The target was an HTH cro/C1-type domain-containing protein.

Target sequence: MQKPALTGQGSAPSDGQVTILPPDPDLTALRVVLARLRAERGWTFDELADHSGLARRTLIDLEHGRTTGSVTTWHTLAHTFDVPIEHFLSALCDDHTPPGTTTA

Starting binder sequence: SNDLDVFRELRRSLEEFRRRFPGEERIYRRMMRRHDELERETMELIRSPGPDFDREFDNLIDAADNQKSLFNIAAYDAERRARQ

In silico complex, binder last:
Amino acid sequence: MQKPALTGQGSAPSDGQVTILPPDPDLTALRVVLARLRAERGWTFDELADHSGLARRTLIDLEHGRTTGSVTTWHTLAHTFDVPIEHFLSALCDDHTPPGTTTA
Amino acid sequence: SNDLDVFRELRRSLEEFRRRFPGEERIYRRMMRRHDELERETMELIRSPGPDFDREFDNLIDAADNQKSLFNIAAYDAERRARQ
Repeated sequence: MQKPALTGQGSAPSDGQVTILPPDPDLTALRVVLARLRAERGWTFDELADHSGLARRTLIDLEHGRTTGSVTTWHTLAHTFDVPIEHFLSALCDDHTPPGTTTA
Repeated sequence: SNDLDVFRELRRSLEEFRRRFPGEERIYRRMMRRHDELERETMELIRSPGPDFDREFDNLIDAADNQKSLFNIAAYDAERRARQ
């Protein structure tokens, strides 16, 4: 219904949502977080597979964007890298304002 | 699902990166050089296979898959620099 641009010509809404659909997740950012963590550890795909119990092909497909991965997959990866699952999930909002932030 | 598809896919991606980010020529040249080295080594192995072919081939394809992941990081970073 309402967006900041209800009154404005010449600007798109920047952080307001009025009668618009939620933004798409930034899946590129998500897979970059995964690839960067693996690079920081110095792990090959085989080593990540050994540490996570996920198949090597699955990990390659995740990093290359051929699959998105399930909630179970990201839970497993968070434990494997010993990071909060929020480390992955917050990436989904890298190109837009995350929900649940109260405007000051 | 050909194992060699990673080389075609990465080359296409690198050429698109060059068009989208002309200011990132140094990254393009470095990554294309590494891509060409891996592809060349892989093709030489195929032409002259030895007793360790399966292991050596898997290692080269793994390196190519890793290079594509490194490219994806670099492309993401270049896109963010362009937005700033």

All structures and binding outcomes described here were predicted by computation, not measured.

Trial 1 put glutamate in place of Asp62, a residue in the binder's third helix that formed a salt bridge with target Arg56. Predicted binding by the variant resembled that of the starting design, which remained the template, the best design so far. Glu62 kept the bridge, packed against target Thr44 and Phe45, and hydrogen-bonded to the Phe45 backbone. It also approached the target's negative Asp46, which may have cancelled those gains.

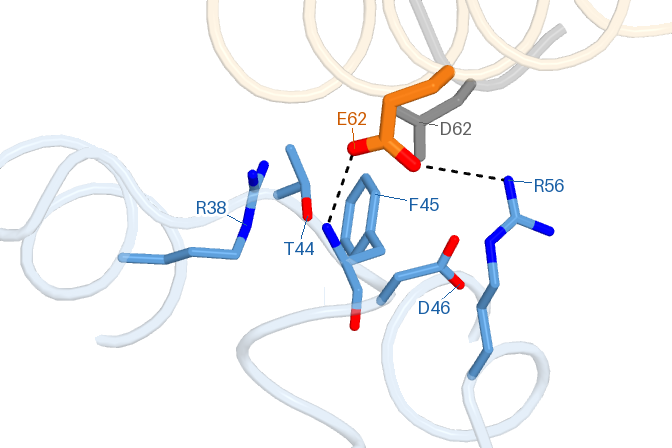
Glutamate (orange) in place of binder Asp62 (gray), with target Thr44, Phe45, Asp46 and Arg56 in blue. These views use one predicted model apiece and draw its polar contacts as dashes; only those that persist from model to model count as bonds in the text.

Trial 2 put leucine in place of Asp65 and asparagine in place of Ser69, both in the third helix. Asp65 had rested against target Phe45, Ile60 and His64, with a salt bridge to Arg56 and a backbone hydrogen bond to His64. Ser69 had hydrogen-bonded to target Glu63. In the model, the pair made the binder far less sticky toward the target. No reliable bound arrangement emerged, so neither substitution could be singled out.

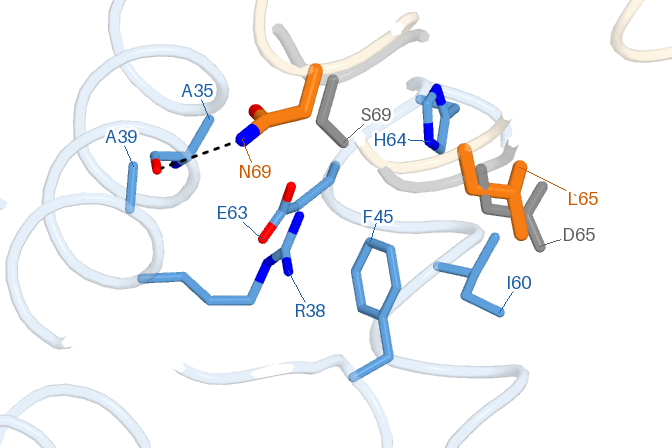
Leucine and asparagine in place of binder Asp65 and Ser69, with target Phe45, Ile60, Glu63 and His64.

Trial 3 put asparagine in place of Asp65 alone, at the same site beside target Phe45, Arg56, Ile60 and His64. The predicted binding outlook was positive, and the variant became the template. Asn65 gave up the salt bridge but retained the packing and backbone bond, while binder Ser69 gained a hydrogen bond to target His64. Burying a charge is costly, so a neutral amide probably suited this partly hydrophobic patch better.

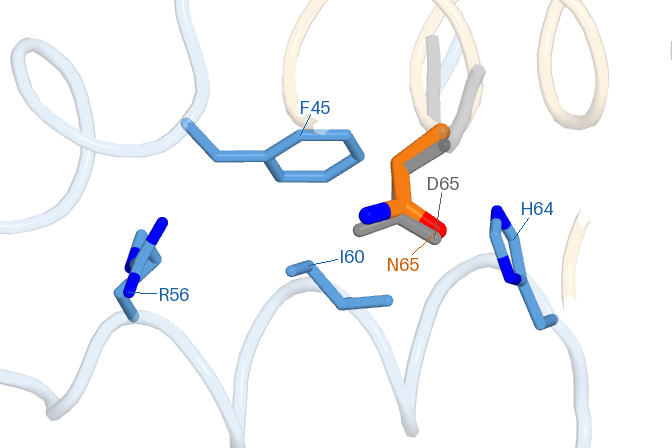
Asparagine in place of binder Asp65, with target Phe45, Arg56, Ile60 and His64.

Trial 4 combined proline in place of Arg8, arginine in place of Asn59 and methionine in place of Lys68. Only Lys68, in the third helix, had made steady contact, lying against target His64. Predicted binding surpassed that of the template, and all three substitutions were carried forward. Met68 still met His64, Pro8 and Arg59 made no lasting contact, and binder Asp62 gained packing against target Thr44. Removing a positive charge that had started out near target Arg66 may have helped, but that substitution was never isolated.

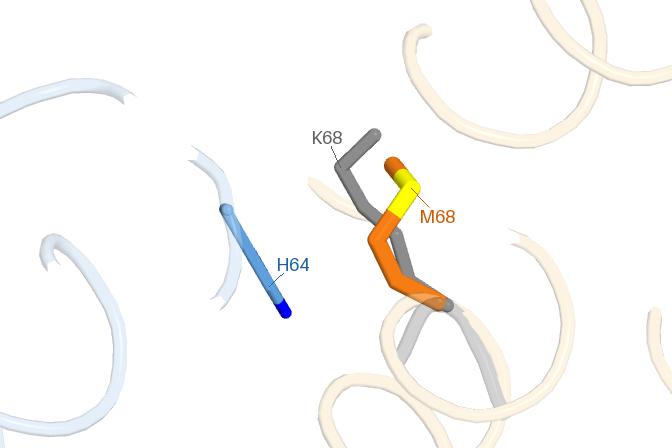
Methionine in place of binder Lys68, with target His64.

Trial 5 put glutamine in place of Met68, which leaned on target His64. This left the modelled binder about as sticky as before, and methionine stayed. Gln68 met the same histidine, and binder Asp62 added contact with target Phe45. The site seemed to accept a neutral side chain of this length, polar or not.

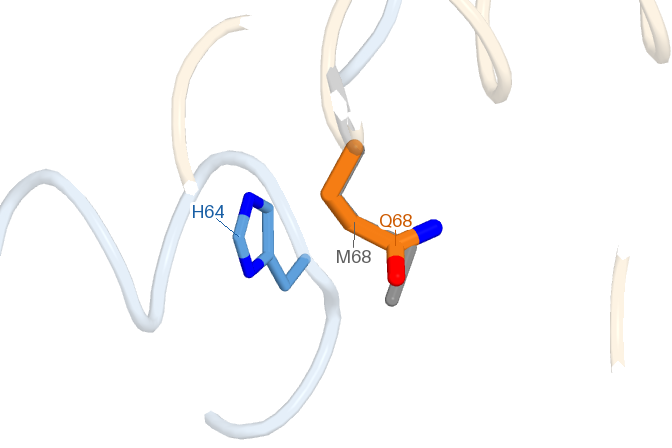
Glutamine in place of binder Met68, with target His64.

Trial 6 put glutamate in place of Asp3, a first-helix residue that only grazed target Arg57. The computed binding outlook was neutral, and the template was unchanged. The longer Glu3 formed salt bridges with target Arg56 and Arg57. Such pairs may have gained little once the costs of shedding water and ordering flexible side chains were paid.

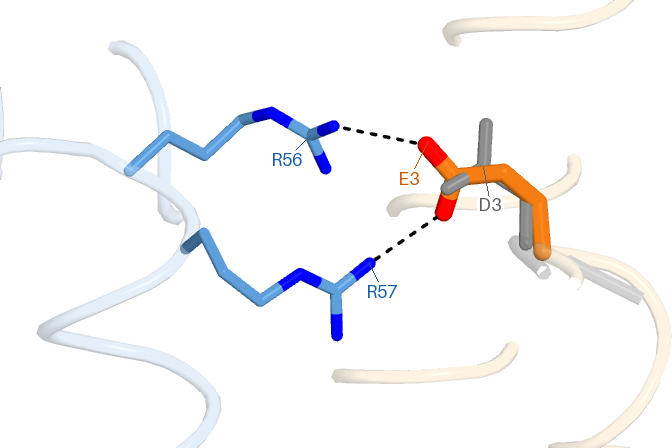
Glutamate in place of binder Asp3, with target Arg56 and Arg57.

Trial 7 put phenylalanine in place of Ile73 and tyrosine in place of Arg80, farther along the third helix. Ile73 had packed against target Ala35 and Arg36, and Arg80 had formed a salt bridge with target Asp94. Predicted binding trailed far behind that of the template, and the variant could not be placed on the target with confidence. An aromatic ring may have been too bulky at position 73, though the tyrosine could also have contributed.

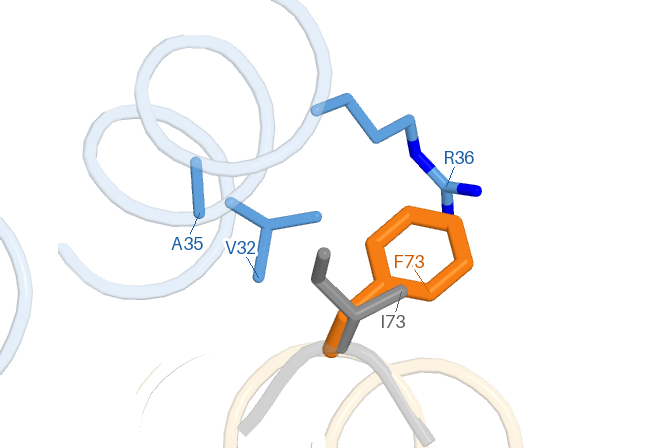
Phenylalanine in place of binder Ile73, overlaid on the template's pose, with target Val32, Ala35 and Arg36.

Trial 8 put leucine in place of Glu9, in the first helix, and glutamate in place of Arg80. The old residues had formed salt bridges with target Arg66 and Asp94, respectively. The substitutions rendered the binder less sticky in the prediction and were dropped. Leu9 hardly reached Arg66, and Glu80 set a negative charge beside Asp94. Lost attraction, new repulsion or both could explain the decline.

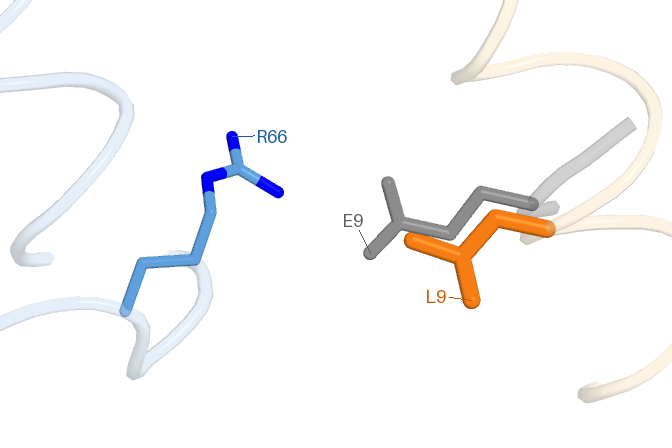
Leucine in place of binder Glu9, with target Arg66.

Trial 9 put leucine in place of both Asp62 and Ser69. Asp62 had touched target Thr44 and hydrogen-bonded to the Phe45 backbone, while Ser69 had bonded to target Glu63. The predicted binding outlook was strongly negative, with no dependable model of the complex. Leucine side chains cannot make either hydrogen bond, a plausible cause, although the two positions were not separated.

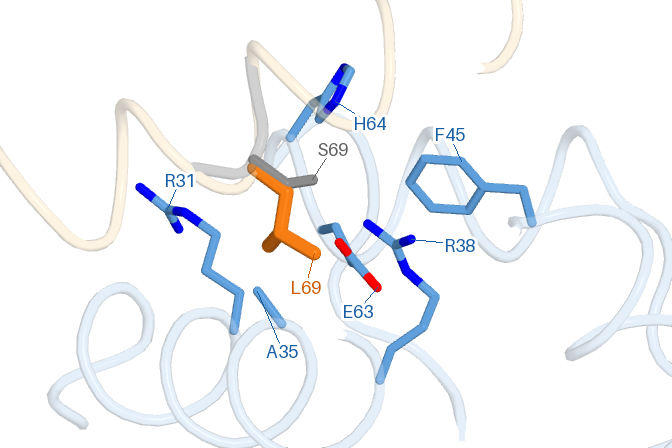
Leucine in place of binder Ser69, overlaid on the template's pose, with target Arg38, Phe45, Glu63 and His64.

Trial 10 put methionine in place of Asn66 and valine in place of Ile73. Asn66, in the third helix, had hydrogen-bonded to target Arg38, and Ile73 had sat against target Ala35 and Arg36. Computed binding fell far short of the template's. Met66 packed instead against target Thr44 and Phe45, Val73 met target Val32, and binder Asp62 came near the like charge of target Asp46. The new packing apparently could not make up for the lost contacts and added repulsion.

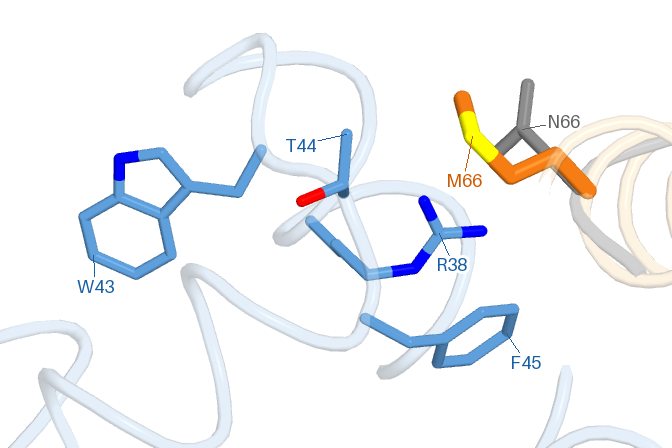
Methionine in place of binder Asn66, with target Arg38, Thr44 and Phe45.

Trial 11 put phenylalanine in place of Asn65, which lay against target Phe45, Ile60 and His64. The binder was predicted to be no more or less sticky, and asparagine stayed. Phe65 preserved that packing and the backbone hydrogen bond to His64. The site appeared to have room for a ring without rewarding the extra hydrophobic surface.

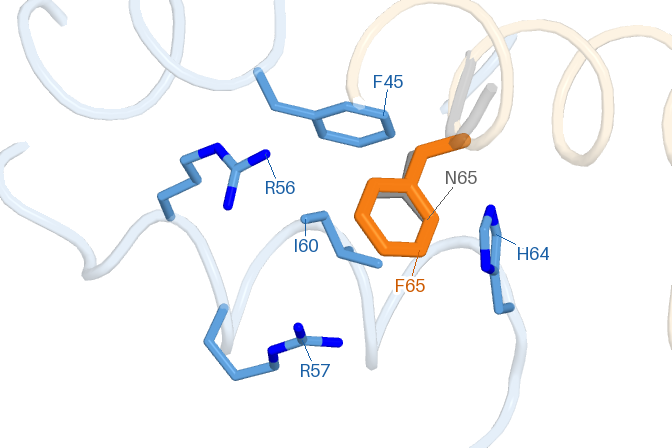
Phenylalanine in place of binder Asn65, with target Phe45, Ile60 and His64.

Trial 12 put arginine in place of Tyr76, a third-helix residue that covered target Thr28, Ala29 and Val32 and hydrogen-bonded to target Asp94. The modelled binding outlook was negative, so tyrosine stayed. Arg76 formed salt bridges with target Asp26 and Asp94 but packed only against Val32, and binder Asp62 lost its hold on target Thr44 and Phe45. Charge pairing seemed a poor substitute for a ring lying across this patch.

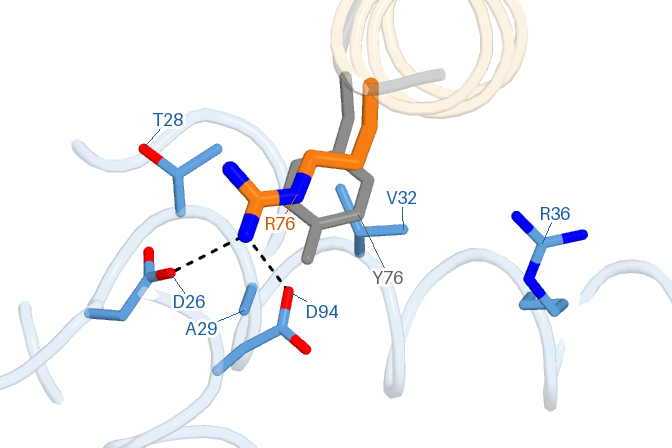
Arginine in place of binder Tyr76, with target Asp26, Thr28, Ala29, Val32 and Asp94.

Trial 13 put asparagine in place of both Asp3 and Asp62, and aspartate in place of Asn72. Asp3 had brushed target Arg57, Asp62 had held target Thr44 and the Phe45 backbone, and Asn72, in the third helix, had hydrogen-bonded to the backbone of target Glu63. Predicted binding lagged far behind that of the template. Asn3 still brushed Arg57, Asn62 only skimmed target Asp46 and Arg56, and Asp72 paired with target Arg31. Binder Asp58 gained a bridge to target Arg56 but neared the negative Asp46. Losing the backbone bond at position 62 was one plausible cause among several.

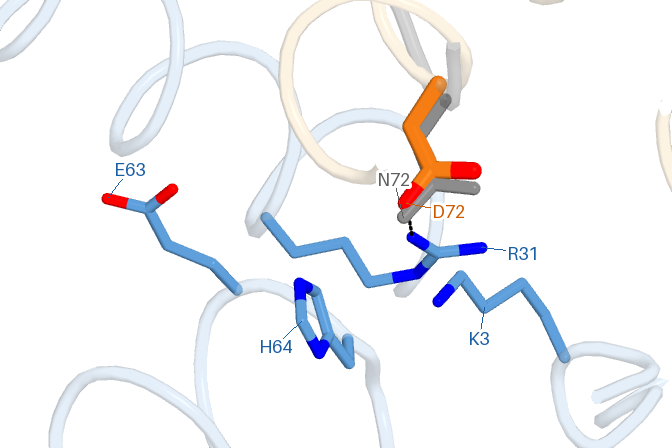
Aspartate in place of binder Asn72, with target Arg31, Glu63 and His64.

Trial 14 put serine in place of Asn66, which hydrogen-bonded to target Arg38, and asparagine in place of Arg80, which paired with target Asp94. Together they made the modelled binder stickier, and both entered the template. Ser66 kept the Arg38 bond, while Asn80 had no steady contact. Binder Asp62 gained packing against target Phe45 and a hydrogen bond to the Asp46 backbone, and binder Asn72 lost its bond to target Glu63. The smaller serine may have let Asp62 settle closer, but neither substitution was tested alone.

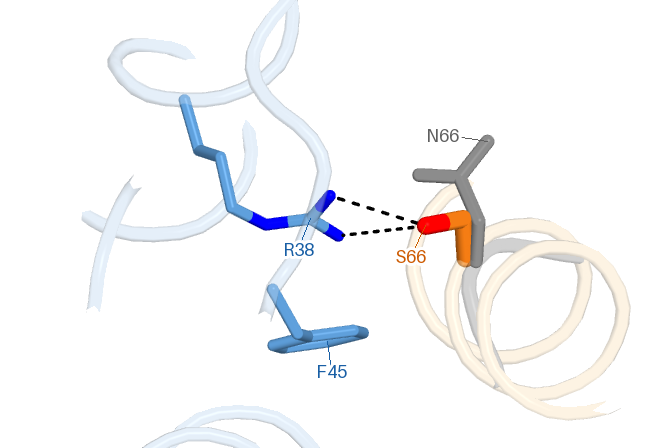
Serine in place of binder Asn66, with target Arg38 and Phe45.

Trial 15 put serine in place of Asn65, still seated against target Phe45, Ile60 and His64. The predicted binding outlook was neutral, and asparagine was retained. Ser65 no longer packed against His64 but kept the backbone bond to it and the other packing. This again suggested that neutrality mattered more than size here.

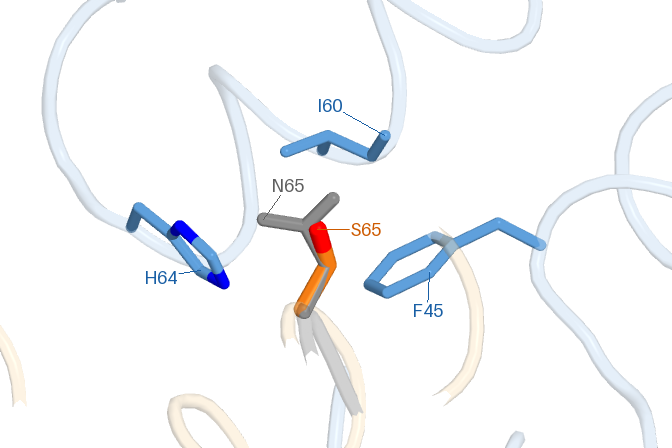
Serine in place of binder Asn65, with target Phe45, Ile60 and His64.

Trial 16 put tyrosine in place of both Asp62 and Leu70. Asp62 had packed against target Thr44 and Phe45 and bonded to the backbone of Phe45 and Asp46, whereas Leu70, on the same helix, had scarcely reached target Ala39. Computed binding was far weaker than the template's, and no trustworthy bound structure resulted. A bulky ring probably could not reproduce the aspartate's backbone bonds, though Tyr70 may also have interfered.

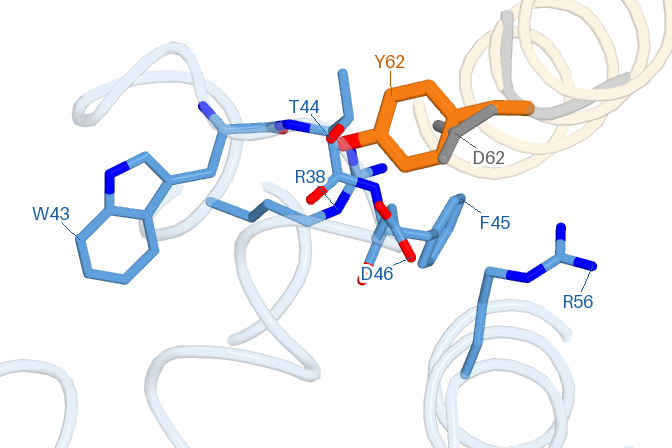
Tyrosine in place of binder Asp62, overlaid on the template's pose, with target Thr44, Phe45 and Asp46.

Trial 17 put methionine in place of Asn65 and tryptophan in place of Met68. Both old residues had touched target His64, and Asn65 also met target Phe45 and Ile60. The pair rendered the binder far less sticky in the model. Met65 kept the asparagine's contacts, Trp68 touched target Met1 as well as His64, and the binder shifted on the target. Since position 65 had tolerated phenylalanine, the tryptophan's bulk was the likelier, but unproven, cause.

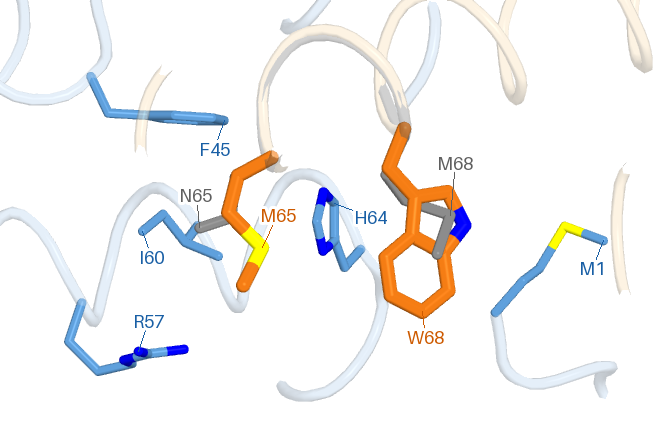
Methionine and tryptophan in place of binder Asn65 and Met68, with target Met1, Phe45, Ile60 and His64.

Trial 18 put phenylalanine in place of Tyr76, which lay over target Thr28, Ala29 and Val32 and hydrogen-bonded to target Asp94. The computed binding outlook was neutral, and tyrosine stayed. Phe76 kept the packing without the hydrogen bond, suggesting that the ring mattered more than its hydroxyl.

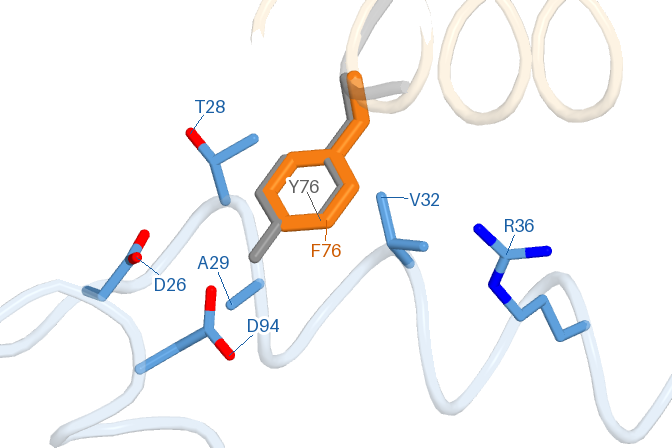
Phenylalanine in place of binder Tyr76, with target Thr28, Ala29, Val32 and Asp94.

The best design overall came from trial 14 and carried Pro8, Arg59, Asn65, Ser66, Met68 and Asn80. It was predicted to bind far better than the starting design, with a confidently modelled interface.

Final binder sequence: SNDLDVFPELRRSLEEFRRRFPGEERIYRRMMRRHDELERETMELIRSPGPDFDREFDRLIDAANSQMSLFNIAAYDAENRARQ

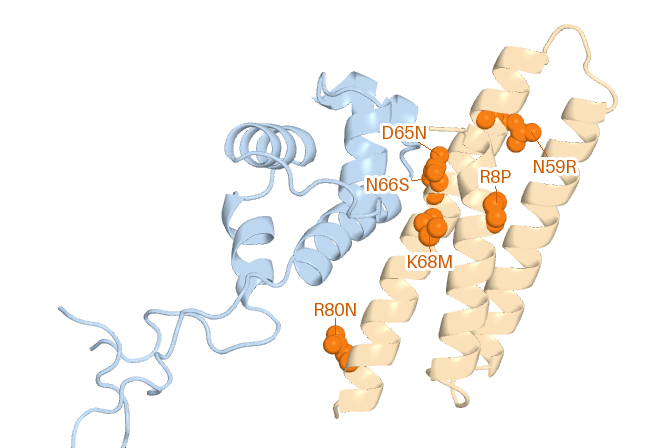
The whole final complex, with the target pale blue, the binder pale orange and side chains that differ from the start as orange spheres.

The predictions favored an interface carried by the binder's third helix. Single substitutions gave the clearest lessons: an uncharged residue at position 65 against target Phe45, Ile60 and His64, and an aromatic ring at 76 over target Thr28, Ala29 and Val32. Either aspartate or glutamate served at 62 beside the target's Phe45 backbone, and either methionine or glutamine at 68 beside target His64. Combined substitutions pointed less firmly to small polar residues at 66 and 69, bonding to target Arg38 and Glu63, and to isoleucine at 73 against target Ala35 and Arg36. Binder Asp3, Glu9 and Asp77 completed the modelled interface by pairing with target Arg57, Arg66 and Arg36.

The predictions disfavored aspartate at 65 and arginine at 76, along with combinations that removed the acid at 62, enlarged 69, put large rings at 68 or 73, paired methionine at 66 with valine at 73, or set an acid at 80 while removing the one at 9. Extra salt bridges alone did not improve predicted binding.